Interviewer: The target is a Cupin 2 conserved barrel domain-containing protein: MLKEEFFAGLEADDFAPAVSIERPVGYAMGEHQHDFDARALIIAGQITLQVAGIATTYSVGDVFRLAAGTPHHESAGPDGVTFLSGRRTQAV

The starting nanobody, numbered sequentially like the target, is: EVQLLESGGGEVQPGGSLRLSCAASGFTFSGNAMSWYRQAPGKQREWVSTITKRGRTYYAESVKGRFTISRDNAKNTLYLQMSSLRAEDTAVYYCAKKKSPGGFPDDRKLQYWGQGTLVTVKP

Co-folded model of the target and the binder:
Amino acid sequence: MLKEEFFAGLEADDFAPAVSIERPVGYAMGEHQHDFDARALIIAGQITLQVAGIATTYSVGDVFRLAAGTPHHESAGPDGVTFLSGRRTQAV
Amino acid sequence: EVQLLESGGGEVQPGGSLRLSCAASGFTFSGNAMSWYRQAPGKQREWVSTITKRGRTYYAESVKGRFTISRDNAKNTLYLQMSSLRAEDTAVYYCAKKKSPGGFPDDRKLQYWGQGTLVTVKP
């Protein structure tokens, strides 16, 4: 997915503007969850998410999506990962 | 039932202009972002432009400054004004709407598409 297309989608779906996030080689986080919806475009490296026992690896150009409250593990690939991340909290 | 119908395609000389329309029905048009995509022969379908429900516009770099997306919510119609057309703009152009607002699952795989309208820029 192109960056501009990804930004258009964030705006269309009421996500906050994307921020750049980097995780180094060896980064891993055990099971956790967020109180926000997440949508991210991978722009460098790889990240693996484990959701409900299923691991999925996202590479450059892939978008991952996590609904608020989704338990997951995450780990960076052998070259780390950089992604553009949009967050959306529940409407009042 | 969601329906999207593109029109306004045709043949044009390089440097020419065309205006595409997409008549929409079967959903609340004003509450949805709308997009244009295109597919040249032998290529994958590519994103062209999006207009949000609030009227913000986004463009692929290849068309920025030449194409203008707009909408008329009273007429349930999406438009694409194309100017300074080039041979590489030759494609079938598609109007698109996401099946599920909020973006879960992958936006590209879950869109309603029109039948498309052919734009041919003569060499």

All structures and changes in binding here are computed, not measured.

Identify the impact of the binder's Pro105 to Gln swap on binding strength.

Designer: Pro105, in CDR3, only grazes target Arg65. Predicted binding strength increases, and this becomes the reference. Gln105 also just grazes Arg65, but binder Gly102 gains a backbone hydrogen bond to target Asp13, and binder Phe104 meets target Ala67. Removing proline may let the loop settle.

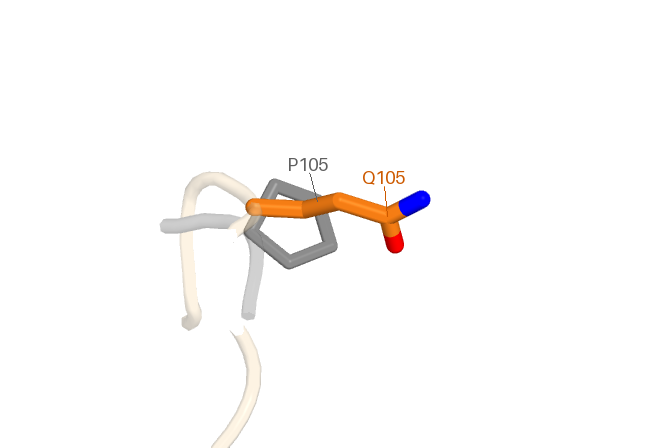
Pro105 to Gln, with the old side chain gray and the new orange; target residues, blue in close-ups, are too distant to appear. Only one of the repeated predictions is pictured each time, with dashes for its possible hydrogen bonds; a bond that most other predictions lack is treated as absent in the text.

Interviewer: Do Pro101 to Tyr and Asp107 to His leave affinity intact?

Designer: In CDR3, Pro101 brushes target Asp13, and Asp107 sits near that same negative charge. No, predicted affinity drops sharply. No reliable pose emerges, so contacts cannot explain why.

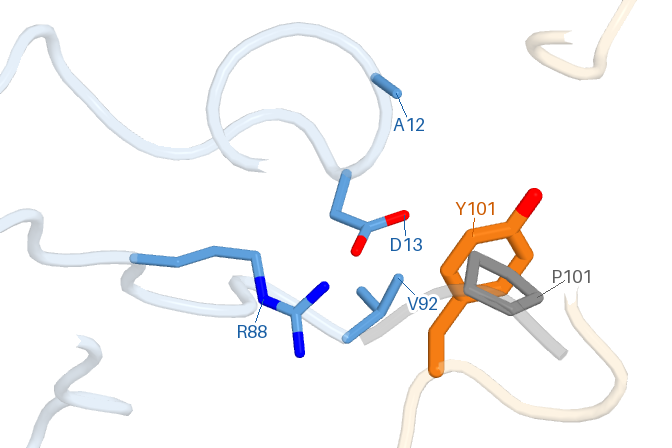
Pro101 to Tyr, with target Ala12, Asp13 and Arg88.

Interviewer: Does the variant with Lys98 to Asn and Phe104 to Val enhance binding?

Designer: In CDR3, Lys98 forms a salt bridge with target Asp13, while Phe104 rests against target Asp37, Leu66 and Ala67. No, it greatly reduces predicted binding. The pose is uncertain; losing the charge, the bulk or both could be responsible.

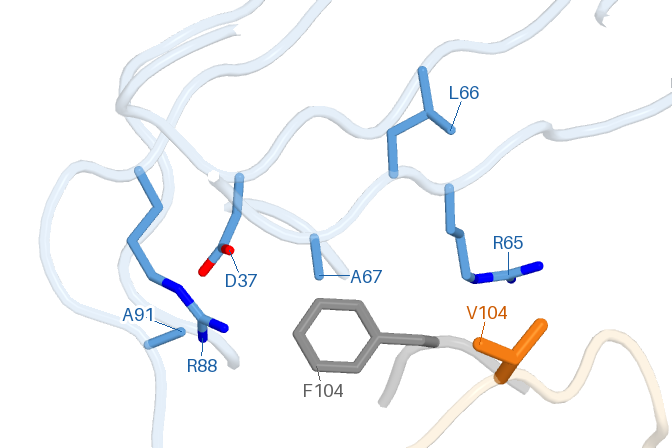
Phe104 to Val, laid onto the earlier pose, with target Asp37, Leu66 and Ala67.

Interviewer: What happens when the binder carries Thr50 to Leu and Tyr58 to Lys?

Designer: Both CDR2 residues touch the target's helical Ala8, and Tyr58 also covers Phe7 and Glu11. Modelled binding probably deteriorates. Leu50 adds target Ala12, while Lys58 pairs with Glu11 but leaves Phe7. The pose shifts, perhaps from added bulk or the missing ring.

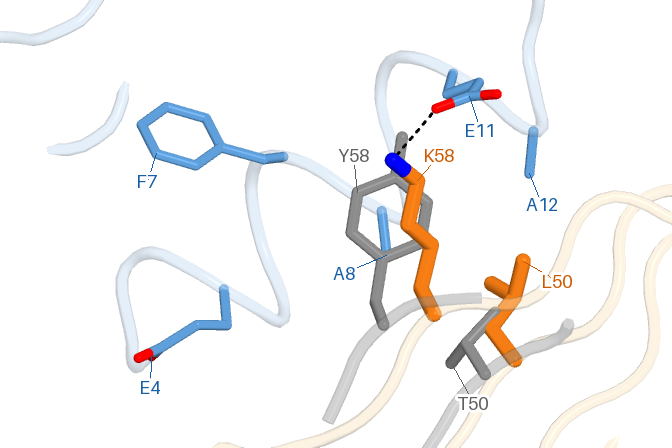
Thr50 to Leu and Tyr58 to Lys, with target Phe7, Ala8, Glu11 and Ala12.

Interviewer: What does Phe104 to Leu do to binding?

Designer: The ring contacts target Asp37, Leu66 and Ala67. Predicted binding holds steady, and the reference stays. Leucine keeps only Ala67, suggesting a smaller hydrophobic side chain suffices.

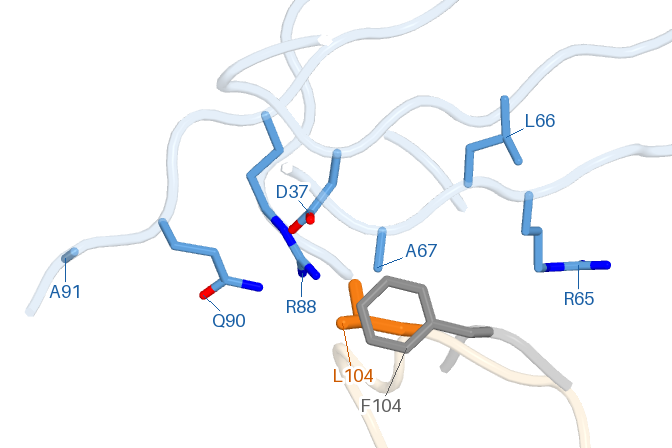
Phe104 to Leu, with target Asp37, Leu66 and Ala67.

Interviewer: Identify the impact of Gly55 to Asp.

Designer: This CDR2 glycine has no stable target contact. Computed binding strength increases, so the swap is kept. Asp55 has none either, but binder Arg54 gains a hydrogen bond to target Glu11's backbone, and binder Asp106 leans on target Arg65. The benefit seems indirect, perhaps from a steadier loop.

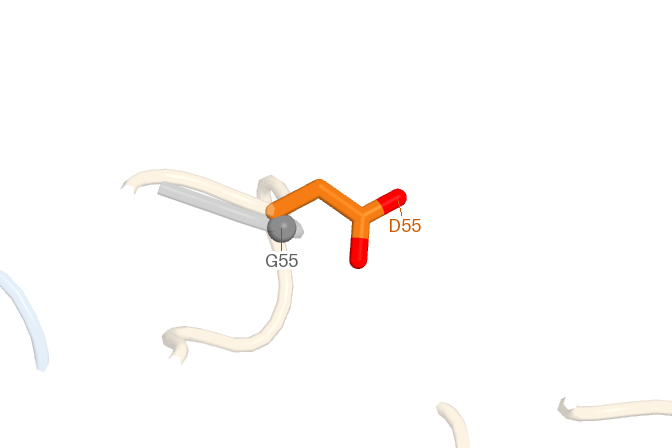
Gly55 to Asp, with no target residue close enough to draw.

Interviewer: Does Thr50 to Val leave affinity intact?

Designer: Thr50 sits against target Ala8. No, predicted affinity falls steeply, with no dependable pose. Valine is similar in shape, so threonine's hydroxyl may matter, though the contacts don't show how.

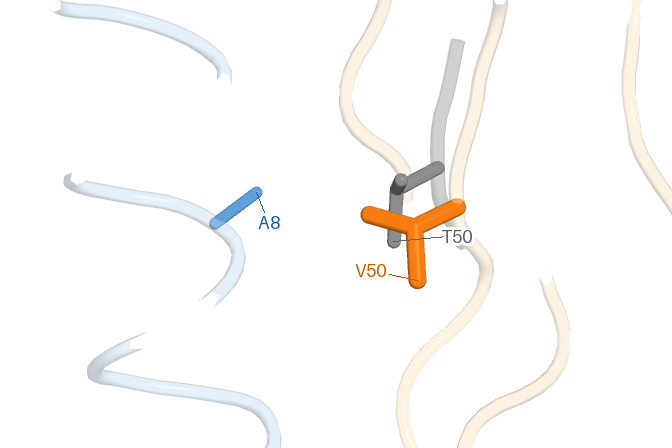
Thr50 to Val, with target Ala8.

Interviewer: Does the Phe104 to Lys variant enhance binding?

Designer: Phe104 now touches target Asp37, Arg65, Leu66 and Ala67, and its backbone bonds to Arg39. No, it reduces predicted binding. Lysine merely skims Arg65, and binder Gly102 loses its bonds to target Asp13 and Arg88. Positive charge probably suits this arginine-flanked patch poorly.

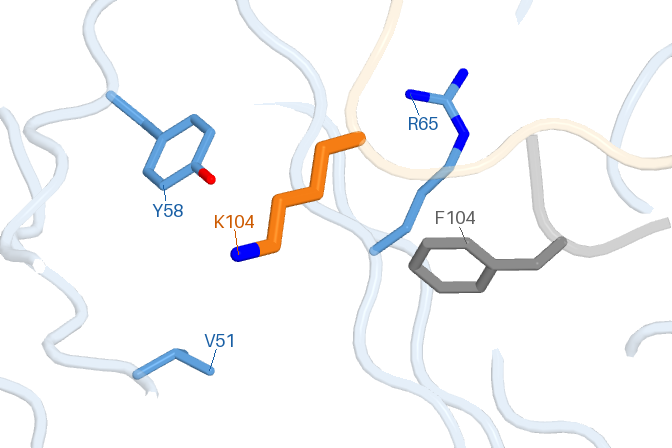
Phe104 to Lys, the old binder laid onto the new pose, with target Val51, Tyr58 and Arg65.

Interviewer: What happens with Thr52 to Asn and Tyr58 to Phe?

Designer: In CDR2, Thr52 touches target Glu11 and Ala12, and Tyr58 covers target Phe7, Ala8 and Glu11. Modelled binding probably deteriorates severely. Phe58 retains those contacts, Asn52 keeps only Ala12, and salt bridges from binder Arg54 to target Glu11 and binder Asp106 to target Arg65 disappear. Those losses may explain it, but neither swap is isolated.

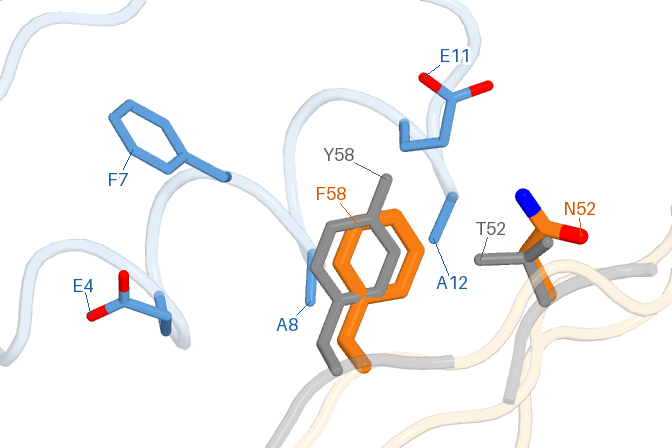
Thr52 to Asn and Tyr58 to Phe, with target Phe7, Ala8, Glu11 and Ala12.

Interviewer: What does Lys98 to His do?

Designer: Lys98 pairs with target Asp13, close to the like-charged Arg39. The swap greatly weakens predicted binding, leaving no trustworthy pose. Shorter and mostly neutral, histidine probably cannot sustain the salt bridge.

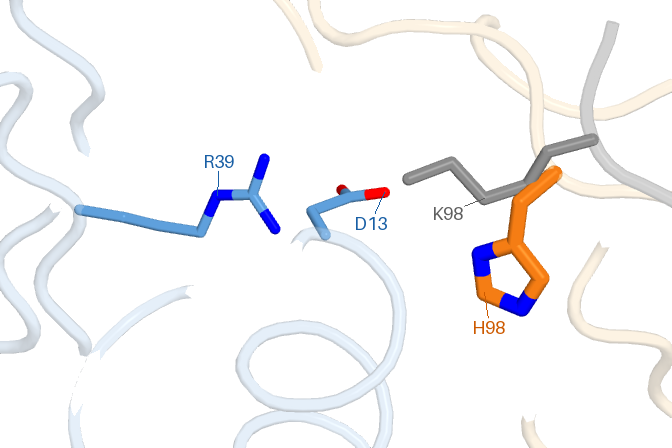
Lys98 to His, with target Asp13 and Arg39.

Interviewer: Identify the impact of Tyr58 to Leu.

Designer: Tyr58 lies across target Phe7, Ala8 and Glu11. Predicted binding strength decreases. Leucine misses Phe7, and binder Thr50 and Thr52 lose helix contacts, despite gains elsewhere. A broad ring seems to fit this surface better.

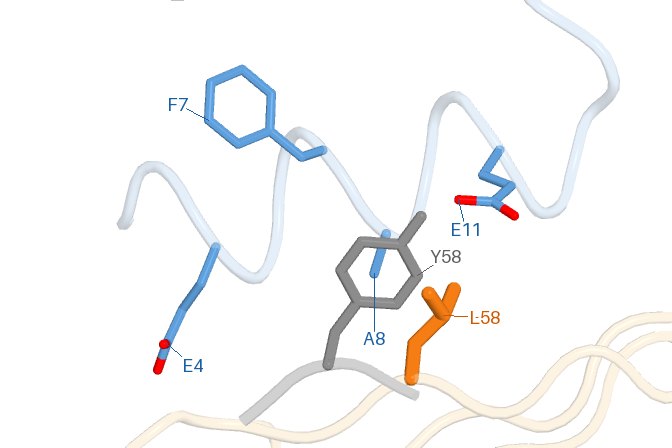
Tyr58 to Leu, with target Glu4, Phe7, Ala8 and Glu11.

Interviewer: Does Arg54 to Tyr leave affinity intact?

Designer: Arg54, in CDR2, forms salt bridges with target Glu11 and Asp14 and bonds to Glu11's backbone. No, computed affinity drops. Tyrosine offers just a hydrogen bond to Asp14, probably a poor substitute for positive charge beside these acids.

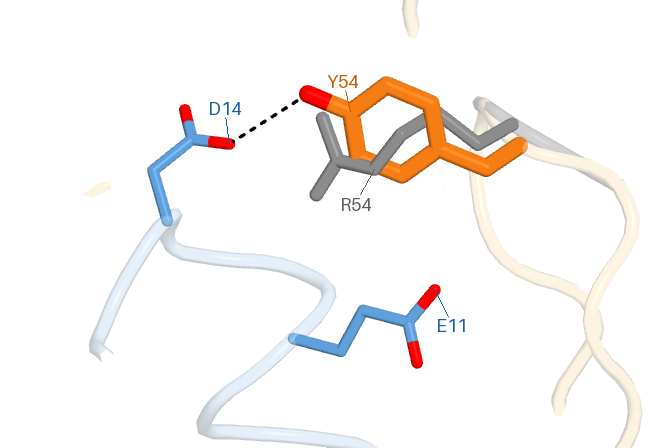
Arg54 to Tyr, with target Glu11 and Asp14.

Interviewer: Does combining Arg54 to Tyr with Tyr58 to Phe enhance binding?

Designer: Arg54 bridges target Glu11 and Asp14, while Tyr58 covers target Phe7, Ala8 and Glu11. No, it reduces predicted binding. Phe58 adds target Glu4, but Tyr54 again only hydrogen-bonds to Asp14. The extra packing apparently cannot replace the salt bridges.

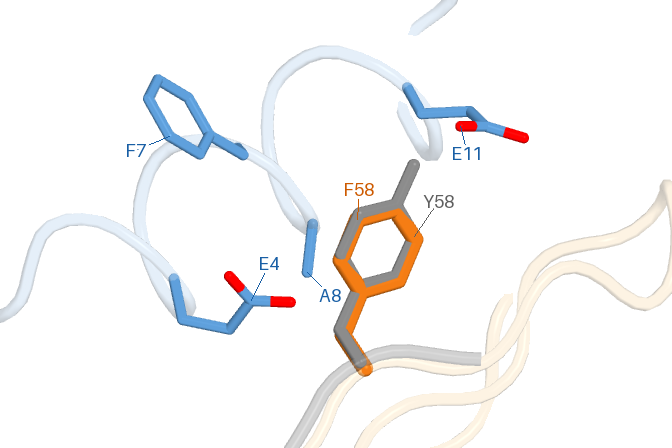
Tyr58 to Phe, with target Glu4, Phe7, Ala8 and Glu11.

Interviewer: What happens when the binder carries Arg56 to Asn?

Designer: Arg56, in CDR2, lies against target Glu11 and pairs with its charge. Modelled binding probably stays level, and the reference is unchanged. Asn56 still touches Glu11 and hydrogen-bonds to it, as binder Thr52 and Tyr58 now do, which may compensate.

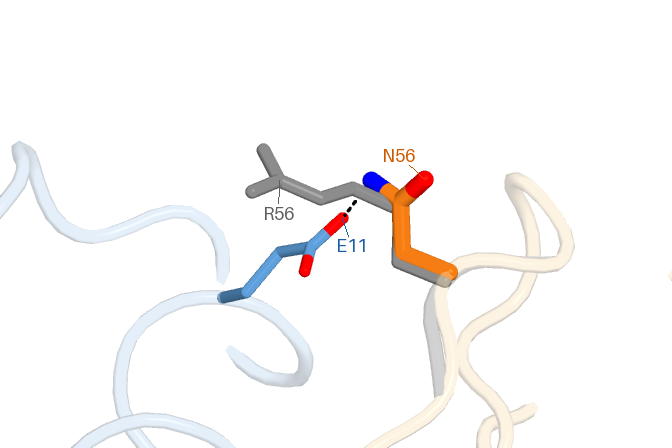
Arg56 to Asn, with target Glu11.

Interviewer: What do Phe104 to Leu and Gln111 to Phe do together?

Designer: Phe104 contacts target Asp37, Arg39 and Arg65 through Ala67; Gln111, also in CDR3, has no lasting contact. They strengthen predicted binding, giving a new reference. Leu104 keeps all but Asp37, Phe111 makes no stable contact, and binder Tyr37 gains a hydrogen bond to target Glu5. Leucine alone was neutral, hinting at an indirect role for Phe111, but that was on an earlier reference.

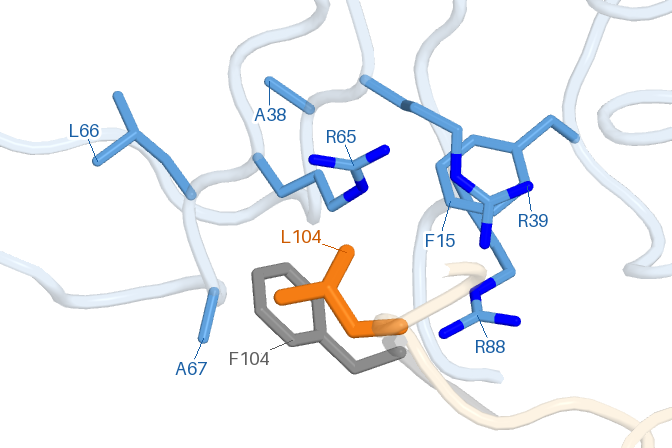
Phe104 to Leu, with target Arg39, Arg65, Leu66 and Ala67.

Interviewer: Identify the impact of Leu104 to Lys.

Designer: Leu104 nestles against target Arg65, Leu66 and Ala67, its backbone bonded to Arg39. Predicted binding strength decreases sharply. Lysine only brushes Arg65, and binder Asp106 loses its salt bridge to Arg39. Again, positive charge seems unwelcome here.

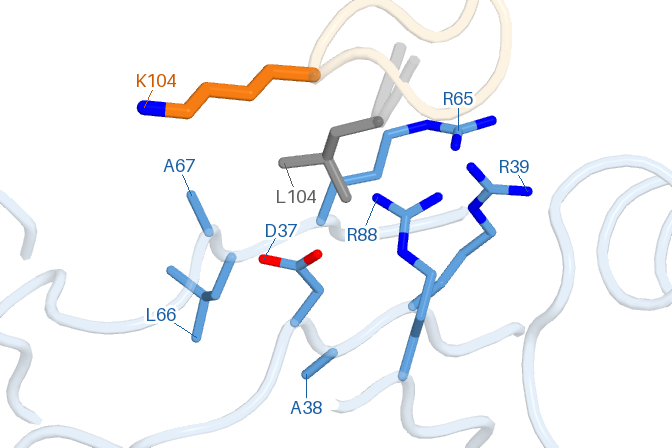
Leu104 to Lys, with target Arg39, Arg65, Leu66 and Ala67.

Interviewer: Do Gly102 to Lys and Leu104 to Trp leave affinity intact?

Designer: In CDR3, Gly102's backbone bonds to target Asp13 and Arg88, while Leu104 contacts target Arg39 and Arg65 through Ala67. No, predicted affinity plunges. Lys102 holds no steady contact, and Trp104 touches only Arg65. Either larger side chain might dislodge the loop.

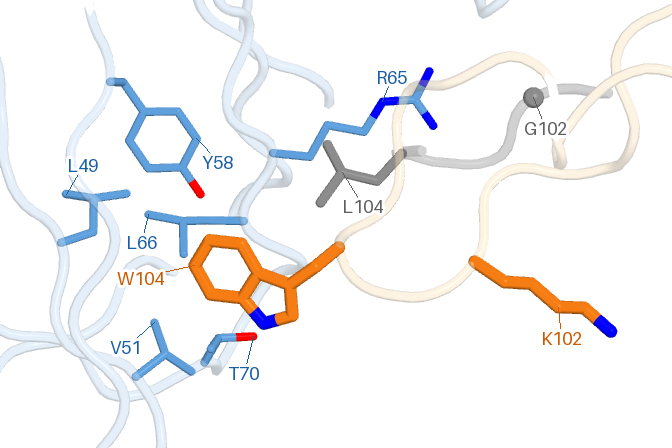
Gly102 to Lys and Leu104 to Trp, the old binder laid onto the new pose, with target Tyr58, Arg65 and Leu66.

Interviewer: Does the variant with Gly103 to Ser and Leu110 to Tyr enhance binding?

Designer: In CDR3, Gly103's backbone bonds to target Arg39, and Leu110 has no persistent contact. Yes, it enhances predicted binding, and both swaps are kept. Ser103 preserves that bond, Tyr110 gains no stable contact, and binder Leu104 now reaches target Phe15. Either swap may adjust the loop's shape.

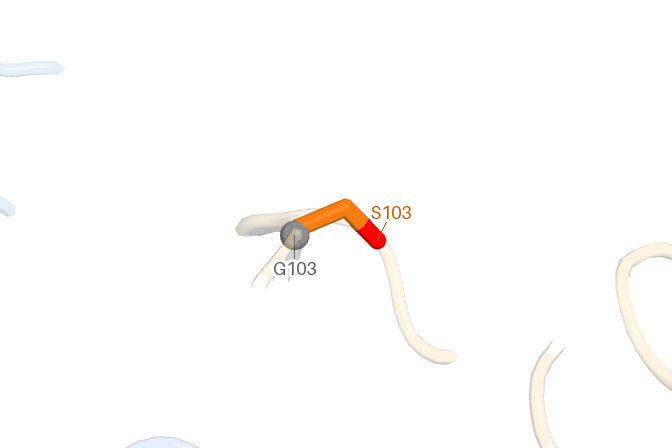
Gly103 to Ser, with no target residue close enough to draw.

Interviewer: Which design is best overall?

Designer: That one, predicted to bind far better than the start, with a confidently modelled interface. It carries Gly55 to Asp, Gly103 to Ser, Phe104 to Leu, Pro105 to Gln, Leu110 to Tyr and Gln111 to Phe: EVQLLESGGGEVQPGGSLRLSCAASGFTFSGNAMSWYRQAPGKQREWVSTITKRDRTYYAESVKGRFTISRDNAKNTLYLQMSSLRAEDTAVYYCAKKKSPGSLQDDRKYFYWGQGTLVTVKP

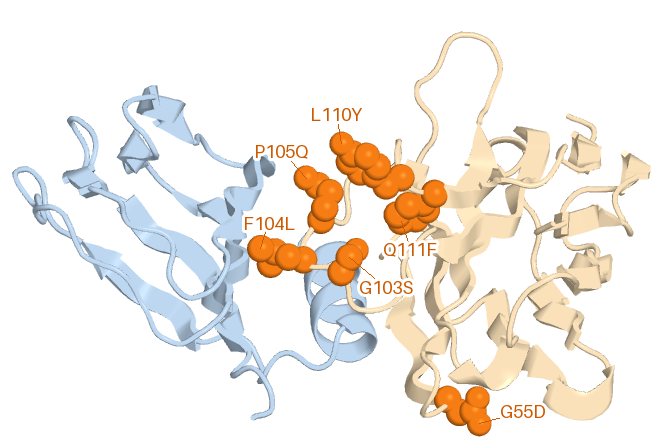
The final complex, target pale blue and binder pale orange, with side chains changed from the start as orange spheres.

Interviewer: What does this target want from a binder?

Designer: The predictions favor positive charges facing its acids: binder Lys98 at target Asp13, and binder Arg54 at target Glu11 and Asp14. Binder Lys53 and Arg108 also form salt bridges, though neither is varied, while Arg56 can give way to asparagine. Against the target's helix, they favor binder Thr50, Thr52 and an aromatic ring at 58, beside framework Tyr37 and Trp47.

In CDR3, they favor small residues at 102 and 103 for backbone bonds, leucine or phenylalanine at 104, and Asp106 facing target Arg39 and Arg65. Positions with little direct contact are worth exploring, since every predicted gain involves one. The predictions argue against lysine at 104, added bulk at 102 and 104 together, hydrophobic replacements for Thr50, and removing the charge at 54 or 98.